The binder covered an exposed strand of a HEPN AbiU2-like domain-containing protein from Bacteria candidate phyla, together with the flanking loops and a nearby acidic patch at the start of a helix. No experiments were involved: all structures and binding outcomes were computed predictions.

Target sequence: MTNNKFVRIYLNEILYQIQCAKDSFNSQDIDEFTRHHHFLIHCSNVYKILFPTITNKDNEKEKEIKENRNKFLKEYFNNYEKLLIDSSFMKIRNHLEHFNERLDKILIDCRGNVIDKNISIGGPLPIGGIPRDCFLRNIENGKFTLLGDECQIQKLWDSISKIENYIKNNPI

Starting minibinder, 66 residues: MDLELFLKKLEKALKKRFPKKQADKMFAEFKSRVKTSEDLDELIANGGIFRFKGSNNAIVIKPDNQ

Folding the sequences together gives this model.
């Protein structure tokens, strides 16, 4: 028997994070780049609930708690949790999880020529301009990139929406 | 480059991406530091990157004629 009290709380937190993710695009007081970044943070939080990471610092009790969460949520979601298993999103999630180290790396690789929240005026960059992977956050041709990697925002939105609908249609 | 035309494009782009208060502050900073067409030409000749104070935000200016 699944522990319905614990699972209910996990599901409610997932719904909360999904709502926060979707609401990020409605925030009139922040810029468009920040809206995308917030969306991705909240999607990453949904992933963390669904797919706990066991580390070498976890004791036996902590490991058991994480394993039980994973088991209970997999039983509940009947493969809908796998909608967040996507190579593009996994790369973005790793950037968010290790953002300070990724910032260190991009600064070294780009020799300090790093740009954030770029506004481009004119034509395409000339040969020898700043490489795209030296942009922290960029929007170009309607596509958002984080540390040079494209974020498939619509695909991710559709995935979290299907997860949301599944929870709402399968109350416990 | 024609500064007046560039400033119209820049203001539009800033207001598209940023809230009004932030966009107005960014636009005012640009105008205070790039006052003439010669200032704009020099910025472009030096790589076309204008960096805002107090942030990592930037304006990338690309040659028009391509």

The binder's second strand paired with the target backbone from Asp116 to Ile121, while its first helix and following loop covered target Ile119, Ile121 and Asp29 to Phe33. Each step mutated the parent sequence, meaning the best binder up to that point.

## Step 1

The binder with R17K, F18D, I49M and D64P was predicted to fall far short of the parent sequence. No reliable complex emerged. Binder Phe18 had packed against target Phe33 and Ile119, a poor setting for aspartate, but no single mutation could be blamed.

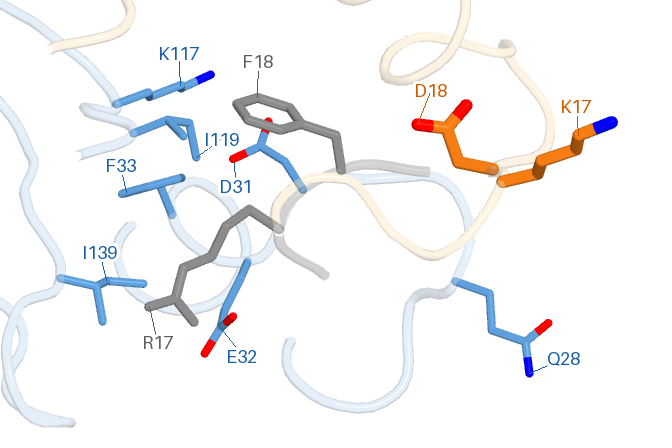
R17K and F18D overlaid on the parent pose near target Glu32, Phe33 and Ile119, with old side chains gray, new ones orange and target residues blue. The close-ups each come from a single predicted structure, whose polar contacts are dashed; some don't hold up in repeat predictions, and the text doesn't count them.

## Step 2

With R17H, the predicted hold on the target was essentially unchanged. At this first-helix position, histidine replaced the salt bridge to target Glu32 with a hydrogen bond and packed on Ile119 instead of Phe33, apparently an even trade. The parent stayed.

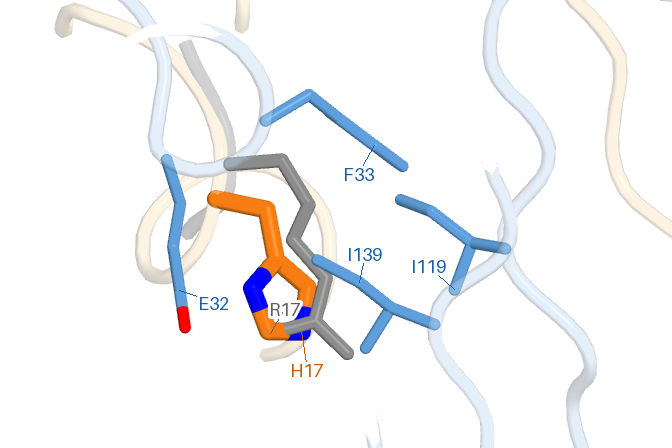
R17H beside target Glu32, Phe33, Ile119 and Ile139.

## Step 3

The I59N variant was predicted to associate far less readily than the parent. Binder Ile59, in the pairing strand, had packed on target Ile119; with asparagine, no dependable pose was found. A polar amide probably suited this hydrophobic spot poorly.

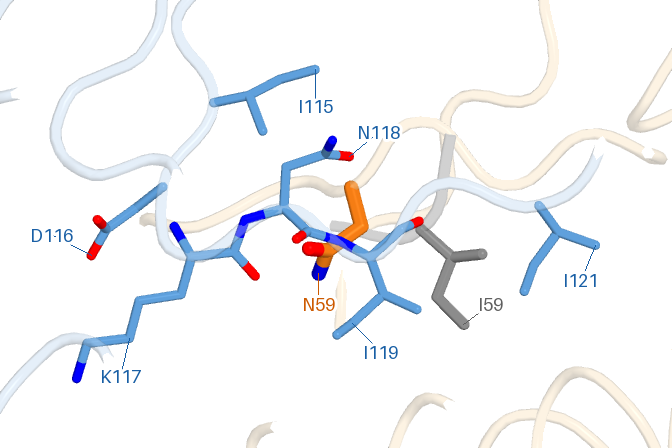
I59N overlaid on the parent pose near target Ile119 and Ile121.

## Step 4

Carrying P19L, the modelled complex appeared more stable, and this became the parent sequence. The loop leucine kept proline's contacts with target Asp29 and Ile30 but lost Asp31. Better hydrophobic cover of Ile30 or a freer backbone may have helped, though the contacts did not explain the gain.

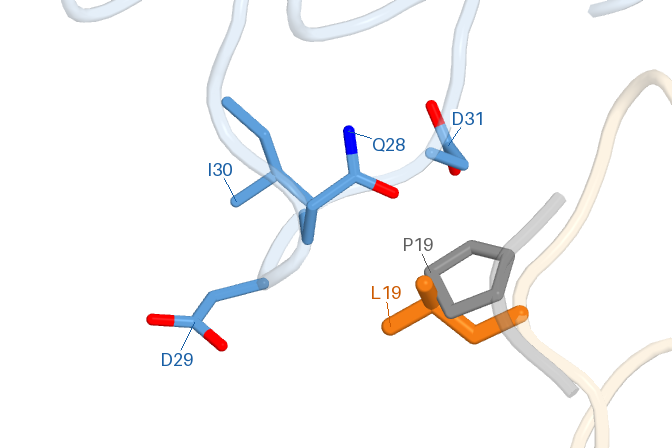
P19L beside target Asp29, Ile30 and Asp31.

## Step 5

Under R17K, N57G, A58V and I59V, the predicted interface became much weaker. No credible pose remained. Three mutations fell in the pairing strand, where glycine removed the side chain that had packed on target Lys117 and valine added bulk near Ile115, but their effects were inseparable.

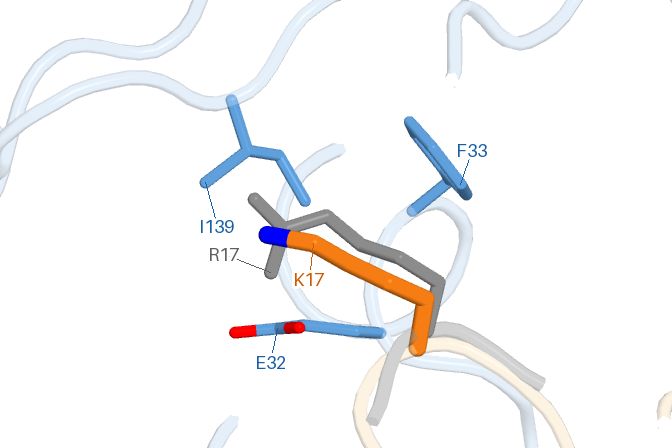
R17K overlaid on the parent pose near target Glu32, Phe33 and Ile139.

## Step 6

The binder with A58M was predicted to underperform the parent by a wide margin. Methionine kept the strand's backbone bonds and reached beyond target Ile115 to Ile130 and Phe135. However, binder Phe18, Arg51 and Asn57 each lost a contact, suggesting that the extra bulk displaced its neighbors.

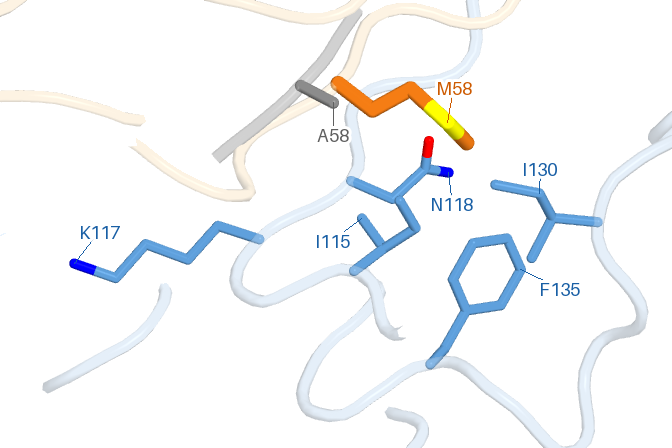
A58M among target Ile115, Ile130 and Phe135.

## Step 7

With E38K, the computed hold stayed about the same. Neither side chain at this third-helix position touched the target consistently, which probably explained why reversing the charge mattered little. The mutation was dropped.

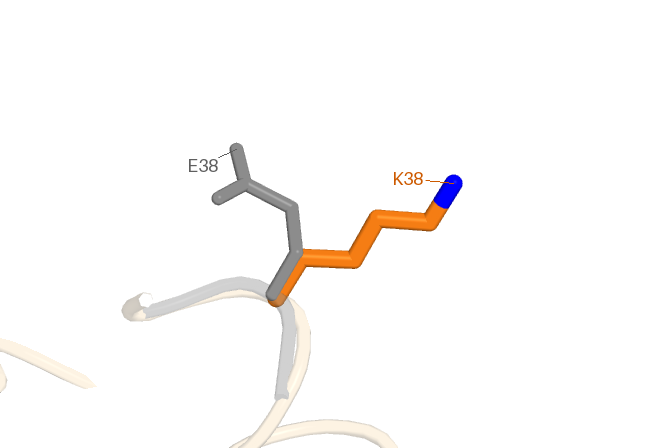
E38K with the old binder overlaid on the new pose and no target residue close enough to draw.

## Step 8

The variant with F18Y and V60I was predicted to associate as readily as the parent. Tyr18 kept the aromatic packing on target Phe33, Lys117 and Ile119 but lost Asp31, while Ile60 added target Leu125 and Phe135. These conservative changes brought no net benefit and were not kept.

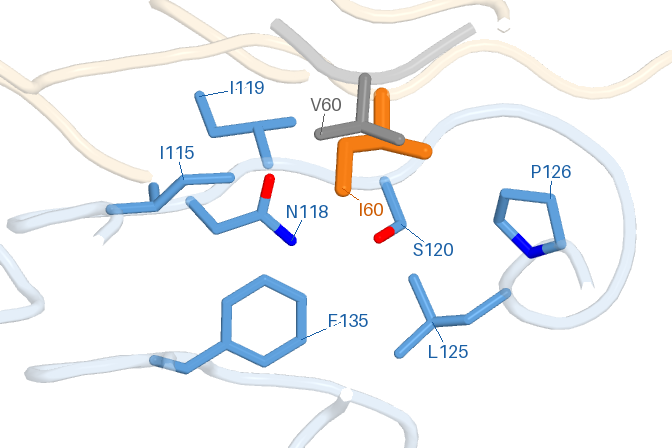
V60I near target Asn118, Leu125 and Phe135.

## Step 9

Carrying K9L, the modelled complex appeared less stable than the parent. Lys9 in the binder's first helix had only grazed target Ile121, and leucine made no lasting contact. The contacts explained little; this partly exposed site may prefer a long, charged side chain.

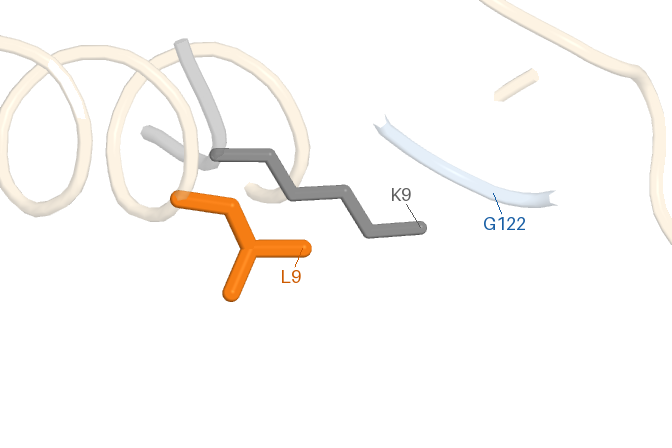
K9L near target Gly122.

## Step 10

Under I61R, the predicted interface became neither stronger nor weaker. Isoleucine in the pairing strand had brushed target Ile121, and arginine also skimmed Gly122, Gly123 and Pro126. Such light contacts seemed to count for little, and the parent stayed.

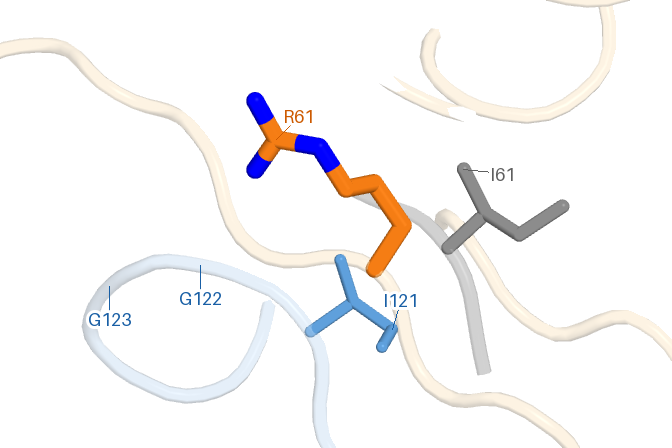
I61R beside target Ile121, Gly122 and Gly123.

## Step 11

The binder with L10F, L19Y, A58D and I61V was predicted to perform far worse than the parent. Its pose was uncertain. Aspartate put a charge where alanine had packed on target Ile115, a plausible cause, although the larger rings at binder positions 10 and 19 could also have interfered.

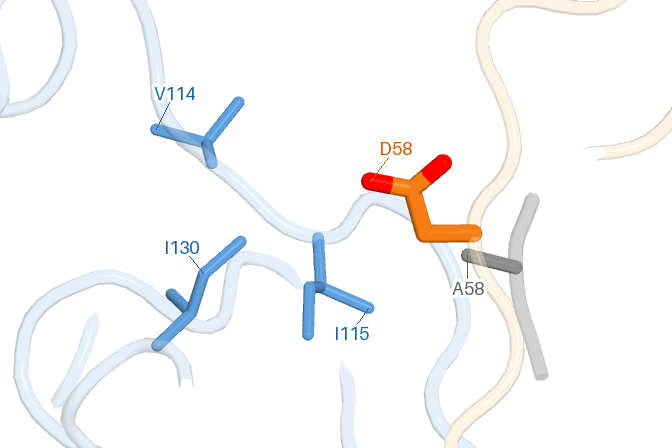
A58D near target Val114, Ile115 and Ile130.

## Step 12

With A13L, L19V, N57M and I59N, the predicted hold loosened sharply. No convincing pose was obtained. I59N had already been damaging alone and may have sufficed here, so little was learned about the other three mutations.

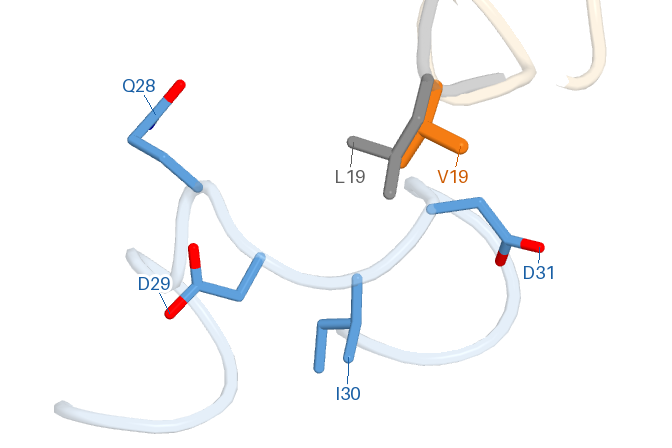
L19V overlaid on the parent pose near target Asp29, Ile30 and Asp31.

## Step 13

The variant with K16E and I59D was predicted to associate far less readily. It had no reliable pose. Asp59 put a charge beside target Ile119 and Ile121, echoing the asparagine result, while Glu16 may have been repelled by target Glu32.

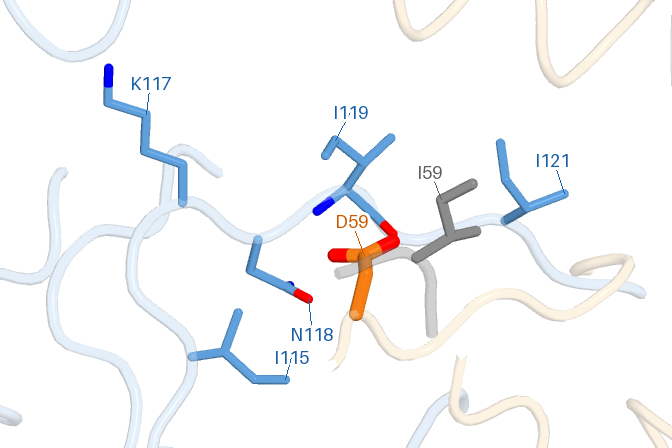
I59D overlaid on the parent pose near target Ile119 and Ile121.

## Step 14

Carrying I59Y, the modelled complex appeared much less stable. Although binder Ile59 had touched target Ile119 and Ile121 only lightly in this parent, tyrosine left no trustworthy pose. The position seemed to need a compact, nonpolar side chain, perhaps partly to support the binder's own fold.

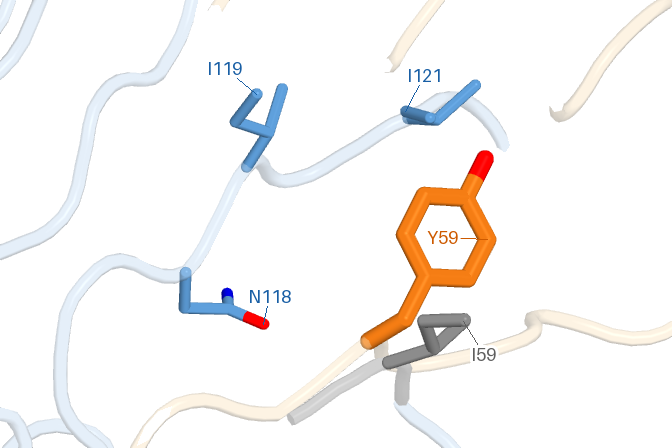
I59Y beside target Asn118, Ile119 and Ile121.

## Step 15

Under V60T, the predicted interface became stronger, and the mutation entered the parent sequence. Valine had simply packed on target Asn118. Threonine hydrogen-bonded to it through both side chain and backbone, touched Leu125 and preserved the strand pairing. Its hydroxyl probably satisfied the target amide while its branched shape still suited a strand.

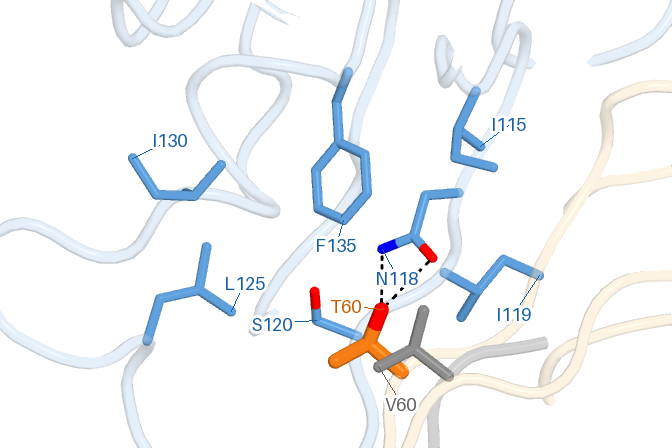
V60T near target Asn118, Ile119 and Leu125.

## Step 16

The binder with R17Q was predicted to match the parent, which stayed. Glutamine lost the salt bridge to target Glu32 but kept the backbone bond and the packing on Glu32, Ile119 and Ile139. As with histidine, a positive charge seemed dispensable here.

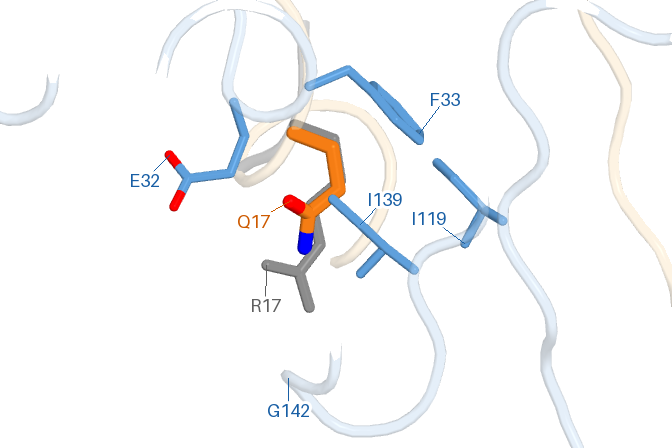
R17Q beside target Glu32, Ile119 and Ile139.

## Step 17

With R51K and K62W, the predicted hold tightened, and both were carried forward. Lys51 still packed on target Ile115 but lost arginine's hydrogen bond to Asn113. Trp62 packed on target Pro126, a natural partner for an aromatic ring, and both it and binder Asp64 gained bonds to the Gly123 backbone. Tryptophan looked the likelier contributor but was never tried alone.

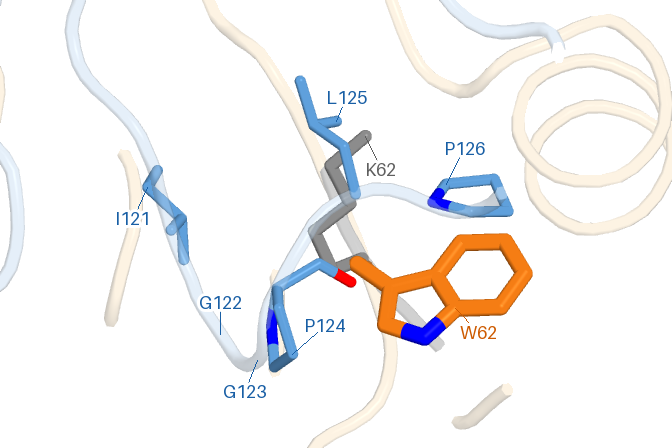
K62W along the target segment from Ile121 to Pro126.

## Step 18

The K9R variant was predicted to associate about as readily as the parent and was not kept. Arginine grazed target Ile121 and Gly122, where lysine had made no regular contact, while binder Asp64 lost its bond to Gly123. Unlike leucine, it preserved the charge, perhaps explaining the tolerance.

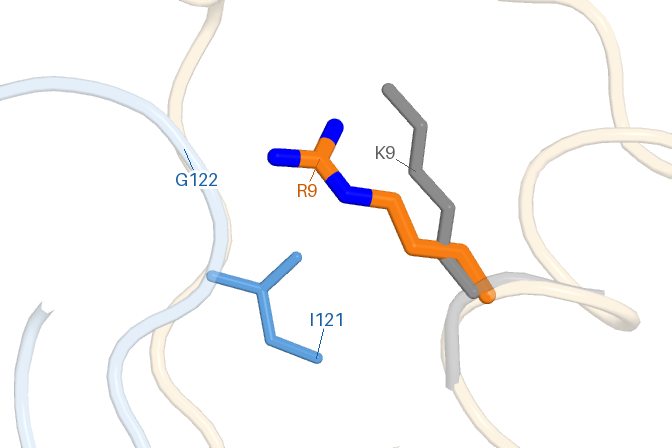
K9R near target Ile121 and Gly122.

## Step 19

Carrying K9R, R17H, K51R and I59V, the modelled complex appeared more stable, and all four were kept. Arg9 and Val59 now packed on target Ile121, His17 hydrogen-bonded to Glu32, and the restored Arg51 stayed on Ile115. K9R and R17H had each been neutral alone, so the gain may have come from the other two or from the combination.

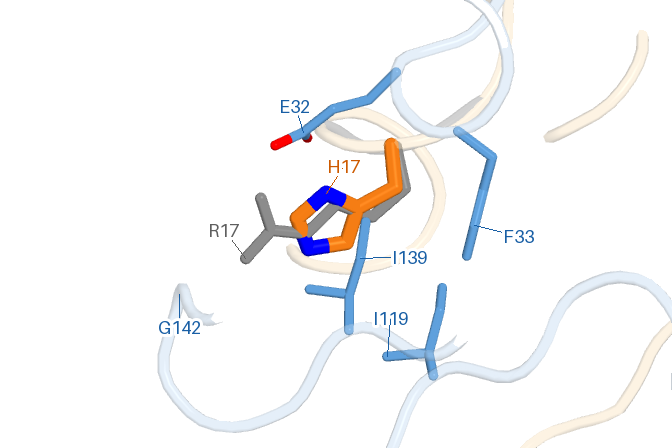
R17H beside target Glu32, Ile119 and Ile139.

## The resulting binder

The best design came from step 19 and differed from the start by K9R, R17H, P19L, I59V, V60T and K62W. Its interface was modelled with confidence, and its predicted binding was far better than the starting binder's.

Final sequence: MDLELFLKRLEKALKKHFLKKQADKMFAEFKSRVKTSEDLDELIANGGIFRFKGSNNAVTIWPDNQ

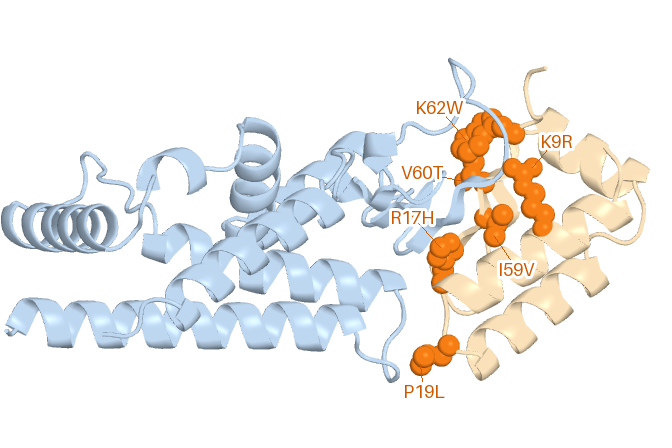
The whole final complex, with the target pale blue, the binder pale orange and side chains differing from the start as orange spheres.

## What the target favored

The predictions favored a binder strand that paired with the target backbone from Asp116 to Gly123. Along it, they preferred small alanine at binder position 58 against target Ile115, isoleucine or valine at 59 near Ile119 and Ile121, and threonine at 60 to hydrogen-bond with Asn118. Tryptophan at 62, against target Pro126, was probably helpful.

Beside the strand, the favored designs had an aromatic ring at binder position 18 over target Phe33 and Ile119, leucine at 19 against Ile30, and lysine or arginine at 9. Binder position 17 accepted arginine, histidine or glutamine against target Glu32.

The predictions argued against bulk at binder position 58, polar or aromatic side chains at 59, and leucine at 9. Charges at 58 and 18 were also suspect, though tried only in combinations. Extra hydrophobic contacts alone did not ensure better predicted binding.